The surface this minibinder covers on its target, an archaeal polymerase nucleotidyl transferase domain-containing protein, is made of an exposed strand edge, the loops around it and a short stretch of helix.

Target sequence: MMIIGEEIVKCIESNEEEIRNLYLNYASLITDKLEETLQNALISVLLFGSAARGEAEEGSDIDILIVTEKFGSEGRFEVFNAIEKDLKASEEYQELKDNKLGTLISPVPLTPSEVKNNPSILLDMVTDGIILYDVDDFIENKMKNLRKKLKKMGSKKIFLDNKRYFWDLKPDYKMGEVVVI

Starting binder: MEVTARVEVELGDDPGRRLYLARAELLDDPDAPPAYWALGAFSSDISPEEIARAYVRHALGLAEDATDITVRVVEREERPGGTRVTYTARYRRR

Predicted structure:
């Protein structure tokens, strides 16, 4: 192995950015394929989880939110089955494999109405999700409003290890207190 | 000296909301602070036992210097609208 010219510290700090960029390239391809298939029904695409944070490893899933007006007649995941062969044949897919990174897509397909009902999965993307496609700022406005509410409530992430966490939505909650989420 | 905490975790049954209400308290300590109440949200890859352990470690204050926190289910109650799981946690205080 030949290593030329750069300080090790600079390489360490850029590694997470390089991993993130590989996933952004693949997620951009996924987004393009989704737009081709769903067309004007597609509302938003957002990458989240370890891929969005640059913390992905071998075996990590690619967590991706898809907001669409319609699903196919065969169910919510039909569009992913339809594009899978093109995705696995892509250079972007091969780059992830070459870097020993996980390639399994873990999609979260929702309608705009379901997003408006504040499903808890939105908490997994509210601070570090990356928006790839967004009609009329639908998901951006949703994330902004959710972040404001979390800040007002004093919500805190509670980490179980260096990667996994859950939300303590209202620290110092008092029994009988009404909390609107 | 071993210290015992009780943690009750009430899980909502709405899969889209995944909310919990938790109550954590020290047992066997008449000078213990009042029970700690928490409202929060959990993902599908985090168990109620992990939530209970986290509240013993971080919320009750006494477990921050403890190792080997043992958590056990004492009761599981199915209710309309959700499930309540009661845990005990034991750890050794210096």
């Amino acid at each position: 192995m030949m290593i030329i010219g750069e300080e090790i510290v600079k390489c360490i700090e850029s590694n997470e950015e390089e991993i993130r960029n590989l996933y952004l390239n693949y997620a951009s391809l996924i987004t393009d394929k989704l737009e081709e298939t769903l067309q004007n029904a597609l509302i938003s695409v957002l990458l989240f989880g370890s891929a969005a944070r640059g913390e992905a490893e071998e075996g990590s899933d690619i967590d991706i939110l898809i907001v669409t007006e319609k699903f196919g007649s065969e169910g919510r995941f039909e569009v992913f089955n339809a594009i899978e062969k093109d995705l696995k044949a892509s250079e972007e897919y091969q780059e992830l494999k070459d870097n020993k990174l996980g390639t399994l897509i873990s999609p979260v397909p929702l309608t705009p109405s379901e997003v408006k009902n504040n499903p808890s999965i939105l908490l997994d993307m509210v601070t570090d999700g990356i928006i790839l496609y967004d009609v009329d700022d639908f998901i951006e406005n949703k994330m902004k409003n959710l972040r404001k509410k979390l800040k007002k409530m004093g919500s805190k992430k509670i980490f179980l290890d260096n990667k996994r966490y859950f939300w303590d939505l209202k620290p110092d909650y008092k029994m009988g207190e009404v909390v609107v989420i | 000296m071993e210290v015992t905490a009780r943690v009750e975790v009430e899980l909502g049954d709405d899969p889209g909301r995944r909310l919990y209400l938790a109550r954590a308290e020290l047992l066997d300590d008449p000078d213990a602070p009042p029970a700690y109440w928490a409202l929060g949200a959990f993902s599908s890859d985090i168990s109620p036992e992990e939530i209970a352990r986290a509240y013993v470690r971080h919320a009750l204050g006494l477990a921050e210097d403890a190792t080997d926190i043992t958590v056990r289910v004492v009761e599981r109650e199915e209710r309309p609208g959700g499930t309540r799981v009661t845990y005990t946690a034991r750890y050794r205080r210096r």

All structures and binding effects here are model predictions, and experiments might show something different.

The binder has 94 residues and carries every mutation, so residues numbered above 100 belong to the target. At the start, its third strand pairs with the target's backbone through Leu39 and Ala41, while its helix lies across Ile158, Leu160 and Phe166.

The first mutant, with tryptophan in place of Leu39 and leucine in place of Ala41, ranks lower than the start. The original side chains rest against Tyr173, Val179 and Leu169, and the mutant cannot be placed reliably. Extra bulk may keep the paired backbones apart.

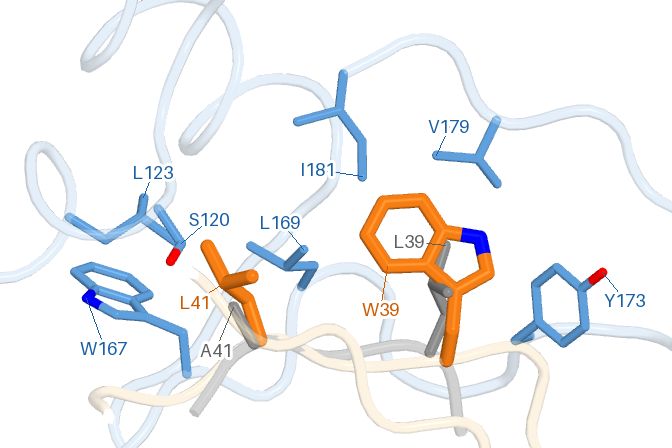
Trp39 and Leu41 overlaid on the earlier pose near Leu169, Tyr173 and Val179, with old side chains gray, new ones orange and target residues blue. In every panel, a dashed line is a polar contact in that particular model; some don't hold up in repeat predictions, and the text doesn't count them.

Proline in place of Leu39, with arginine in place of Glu50, is predicted to be severely damaging. No dependable pose emerges. Proline lacks the amide hydrogen used in strand pairing, and arginine puts a positive charge where Glu50 has a salt bridge to Arg164, so either could be responsible.

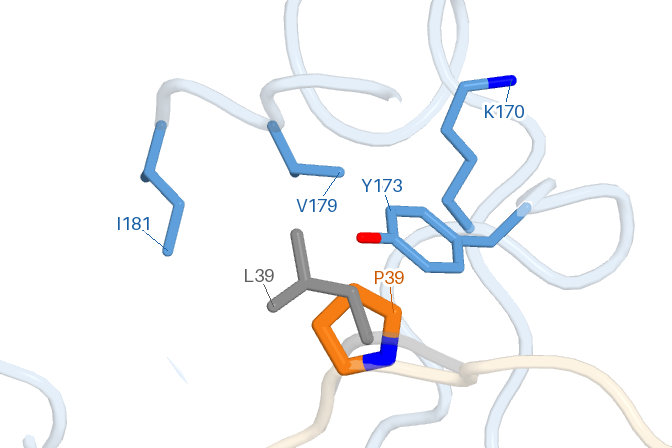
Proline in place of Leu39, with the target's Lys170, Tyr173 and Val179.

A mutant with isoleucine in place of Gly16, glutamate in place of both Pro34 and Ala41, and glycine in place of Ser44 is predicted to be beneficial, and becomes the best design so far. Glu41 keeps alanine's backbone bond to Trp167 while reaching Leu123 and hydrogen bonding to Ser120. Ile16 adds packing against Pro119. Positions 34 and 44 make no lasting contact, so the better coverage around the target's helix is the likelier explanation.

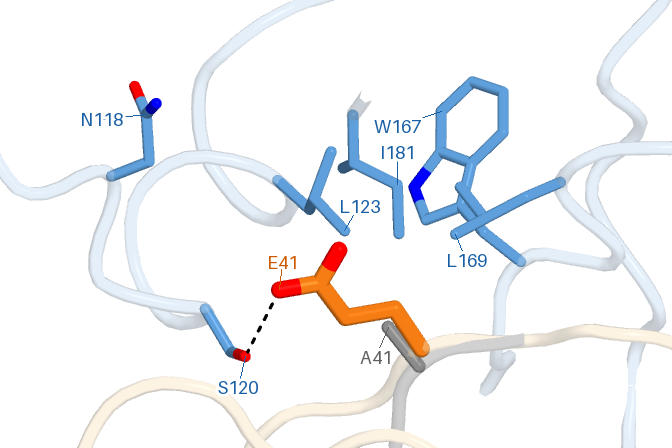
Glutamate in place of Ala41, among Ser120, Leu123, Trp167 and Leu169.

Aspartate in place of Arg17 and lysine in place of Glu41 are together expected to reduce affinity. Arg17's contacts with Asn118 and Pro119 vanish, and position 41 trades its pairing with Trp167 for a backbone hydrogen bond to Asp124. The binder shifts, and Ile16 loses its hold too.

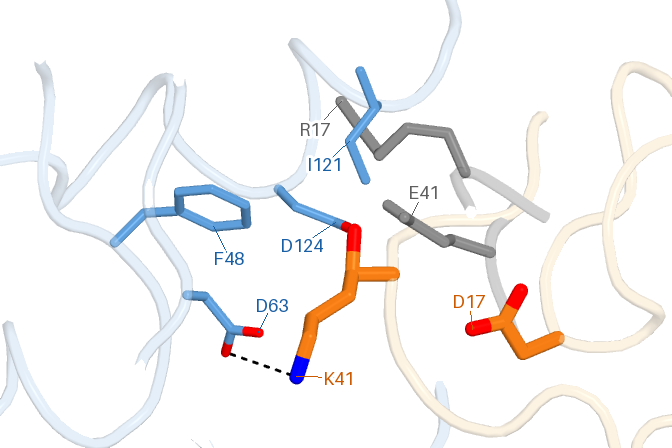
Lys41 and Asp17 with the target's Ile121 and Asp124, the old binder overlaid on the new pose.

With tyrosine in place of Leu21 and isoleucine in place of Leu39, the design ranks lower. Ile39 keeps leucine's contacts, but Tyr21 only grazes Tyr173, and Leu19 comes away from Ile181. This hydrophobic patch seems sensitive to side-chain shape.

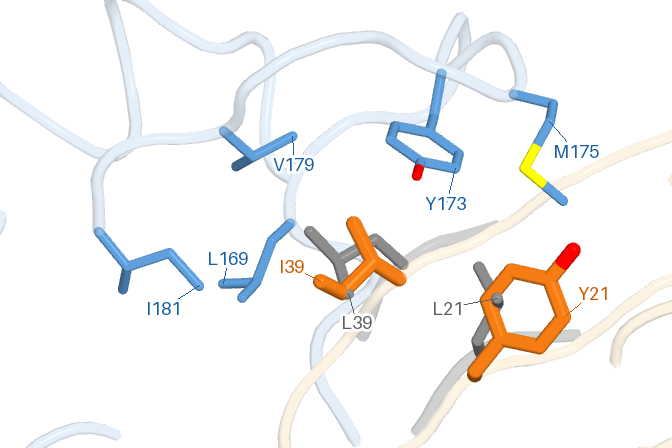
Ile39 and Tyr21 beside the target's Tyr173, Met175 and Val179.

Putting asparagine in place of Ile16 and aspartate in place of Arg17 is predicted to be strongly deleterious. Both newcomers hydrogen bond to Ser120, but the packing on Asn118 and Pro119 is gone, and Glu41 sits close to the similarly charged Asp124. Polar bonds apparently do not make up for these costs.

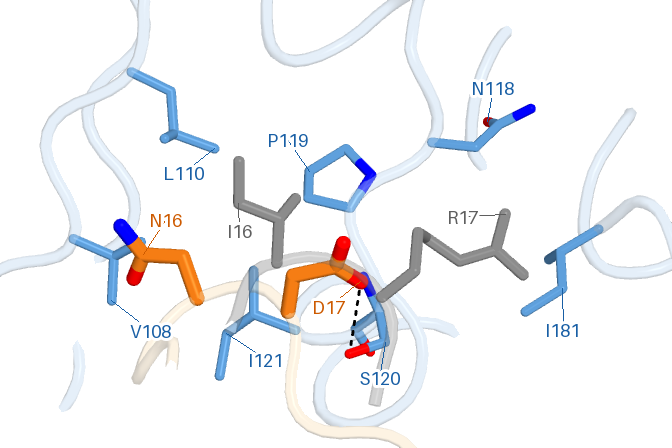
Asn16 and Asp17 near the target's Asn118, Pro119 and Ser120.

Phenylalanine in place of Leu21, with asparagine in place of His58, is predicted to be neutral and is not kept. Phe21 leans on Tyr173 as leucine does. Asn58 largely gives up histidine's contact with Ile158, which suggests that this contact contributes little.

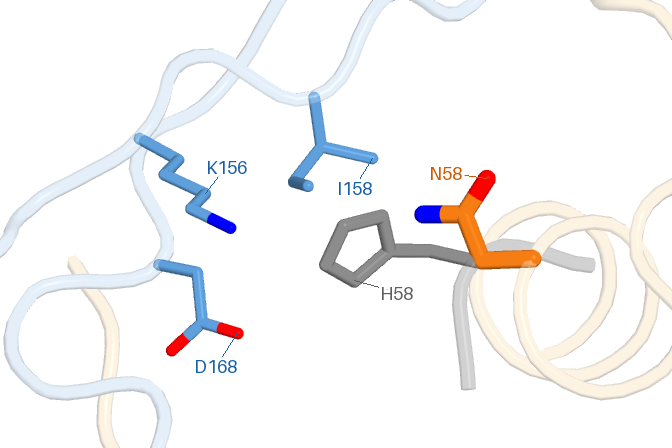
Asparagine in place of His58, near Lys156, Ile158 and Asp168.

Serine in place of Glu41 plus aspartate in place of Tyr55 ranks far lower. The complex is too uncertain to read. Serine is probably too short to reproduce Glu41's contacts, and aspartate brings a charge to the edge of Phe166, which Tyr55 lightly brushes.

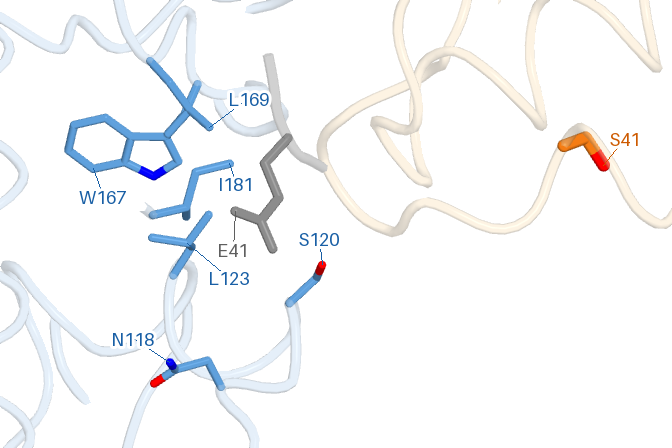
Serine in place of Glu41, overlaid on the earlier pose by Ser120, Leu123 and Leu169.

Glycine in place of Pro33 and arginine in place of His58 are predicted to be advantageous, and both are carried forward. Position 58 exchanges packing on Ile158 for a salt bridge with Asp168 and a hydrogen bond to the backbone of Pro171. Since position 33 stays off the target, the long, positive arginine is the more plausible source of the gain.

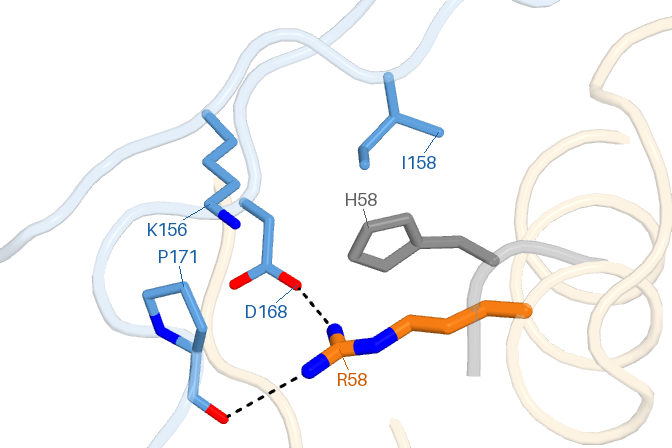
Arginine in place of His58, with Ile158, Asp168 and Pro171.

Adding glutamate in place of Tyr36 and alanine in place of Val56 gives a mutant that ranks higher and becomes the best design so far. Glu36 forms a salt bridge with Lys174, where tyrosine has no steady partner, and neighboring Trp37 gains a backbone bond to Tyr173. This may secure that end of the strand. Neither residue at 56 engages the target.

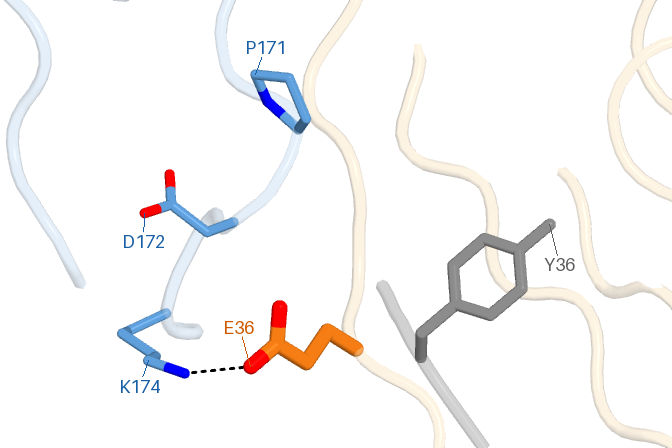
Glutamate in place of Tyr36, near Pro171, Asp172 and Lys174.

Next come alanine in place of Ile16, lysine in place of Glu41, aspartate in place of Glu50 and valine in place of Ala89, a set expected to reduce affinity. Lys41 gains a salt bridge to Asp124 but loses the hydrogen bond to Ser120, and the loop at 16 and 17 releases Asn118 and Pro119. Asp50 retains glutamate's contacts. The new charge pair seems not to cover the losses.

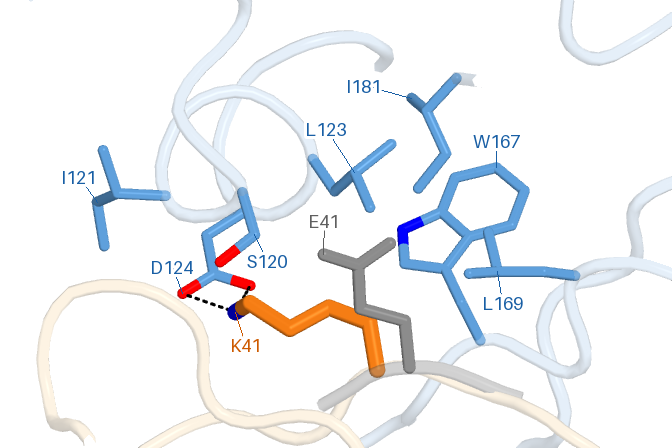
Lysine in place of Glu41, beside Ser120, Leu123 and Asp124.

Serine in place of Gly12 with tyrosine in place of Gly82 is expected to enhance affinity, and both are kept. Neither position has a steady target contact before or after, so direct contacts do not explain the result. Elsewhere, Arg17 and Leu19 settle against Ile181 and Phe42 against Phe166, perhaps through a small adjustment of the fold.

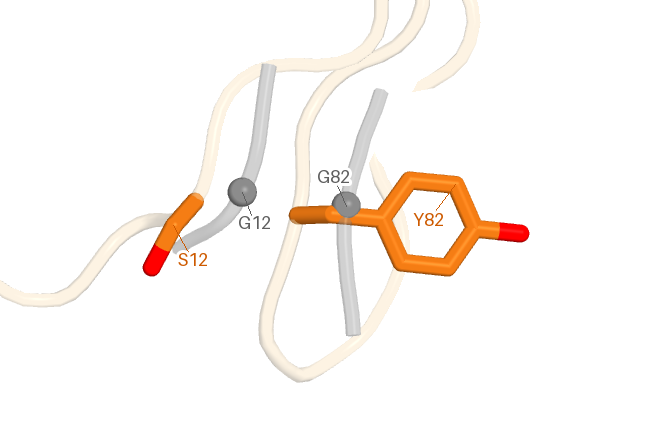
Serine in place of Gly12 and tyrosine in place of Gly82, with no target residue near enough to draw.

The combination of lysine in place of both Ile16 and Trp37, tyrosine in place of Leu39 and aspartate in place of Glu50 is predicted to be highly damaging. Tyr39 and Asp50 preserve the earlier contacts, but Lys16 loses Pro119 and Lys37 loses Tyr173. Packing on Ile181 also goes. Flexible, charged side chains appear to be poor substitutes on these nonpolar surfaces.

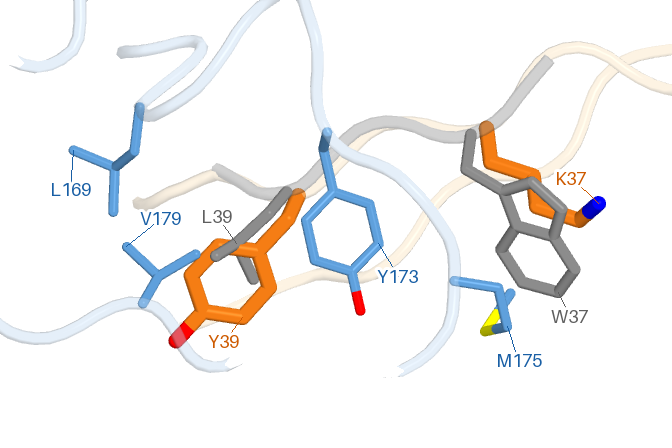
Tyr39 and Lys37 with the target's Leu169, Tyr173, Met175 and Val179.

A mutant carrying methionine in place of Ile16, valine in place of Leu39, aspartate in place of Glu50 and histidine in place of Tyr55 ranks far lower. Met16 moves from Pro119 to Leu110, and the shorter Val39 no longer reaches Val179. In the best design so far, Tyr55 lies against Ile158 and Phe166 and hydrogen bonds to Asp168, whereas histidine only skims them. Several losses probably add up.

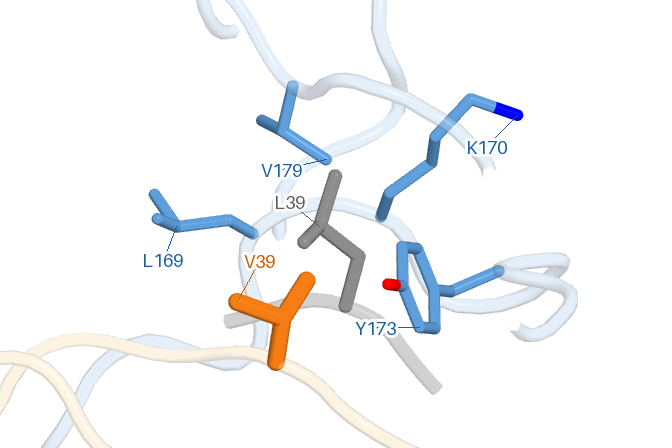
Valine in place of Leu39, near Leu169, Tyr173 and Val179.

Phenylalanine in place of Trp37, histidine in place of both Gly40 and Tyr55, and tyrosine in place of Glu50 are expected to reduce affinity sharply. With no trustworthy pose, the cause is uncertain. Gly40 lies close to the target's strand, where a side chain may not fit, and tyrosine cannot replace Glu50's salt bridge.

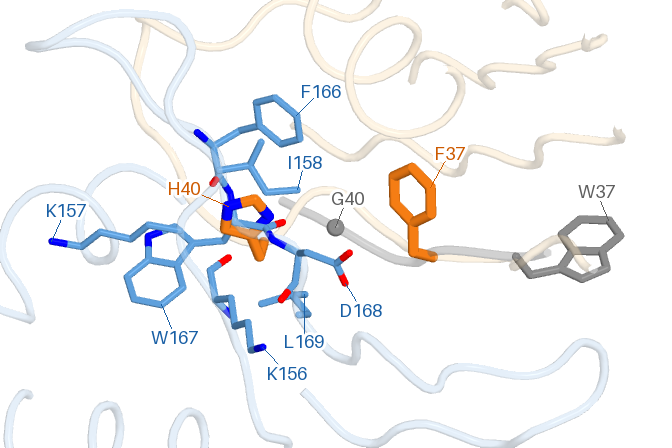
His40 and Phe37 overlaid on the earlier pose, with Phe166, Trp167 and Asp168.

Histidine in place of Tyr20, glycine in place of Asp45, glutamate in place of Tyr55 and tyrosine in place of Arg58 are predicted to be very deleterious. Again the binder finds no convincing placement. The set removes tyrosines that cover Phe166 and the arginine that pairs with Asp168, while Glu55 may repel that same aspartate.

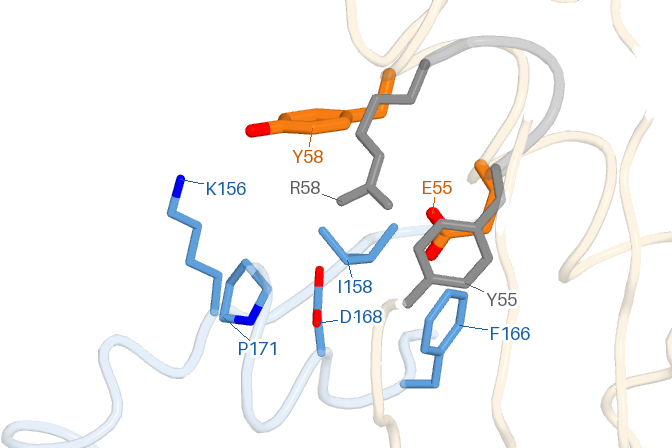
Glu55 and Tyr58 with the target's Ile158, Phe166 and Asp168.

The best design overall is the one that gains Ser12 and Tyr82, and it ranks far higher than the start, with a confidently predicted interface. It also carries Ile16, Gly33, Glu34, Glu36, Glu41, Gly44, Ala56 and Arg58.

Final binder: MEVTARVEVELSDDPIRRLYLARAELLDDPDAGEAEWALGEFSGDISPEEIARAYARRALGLAEDATDITVRVVEREERPGYTRVTYTARYRRR

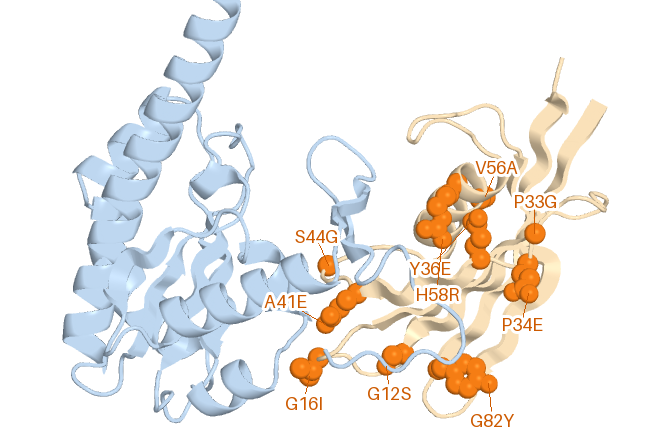
The final complex, with the target pale blue, the binder pale orange and side chains that differ from the start as orange spheres.

For this target, the predictions favor a strand that pairs with the backbone of Trp167 and Leu169, with leucine at 39 to reach Tyr173 and Val179 and glutamate at 41 to reach Ser120 and Leu123. Around it they favor nonpolar packing: Ile16 on Pro119, Leu21 and Trp37 on Tyr173, and Tyr20, Ile46, Ile51 and Tyr55 on Phe166. Long charged side chains complete the site, with Arg17 at Asn118, Glu50 at Arg164 and Arg58 at Asp168. Glu36's salt bridge does not persist in the final model, so it looks less central.

Because every mutant combines changes, the case against any single residue is an inference. Still, the predictions disfavor proline or large rings at 39, aspartate at 17, lysine at 41, losing the hydrophobic side chain at 16, and replacing Tyr55 with an acid or histidine.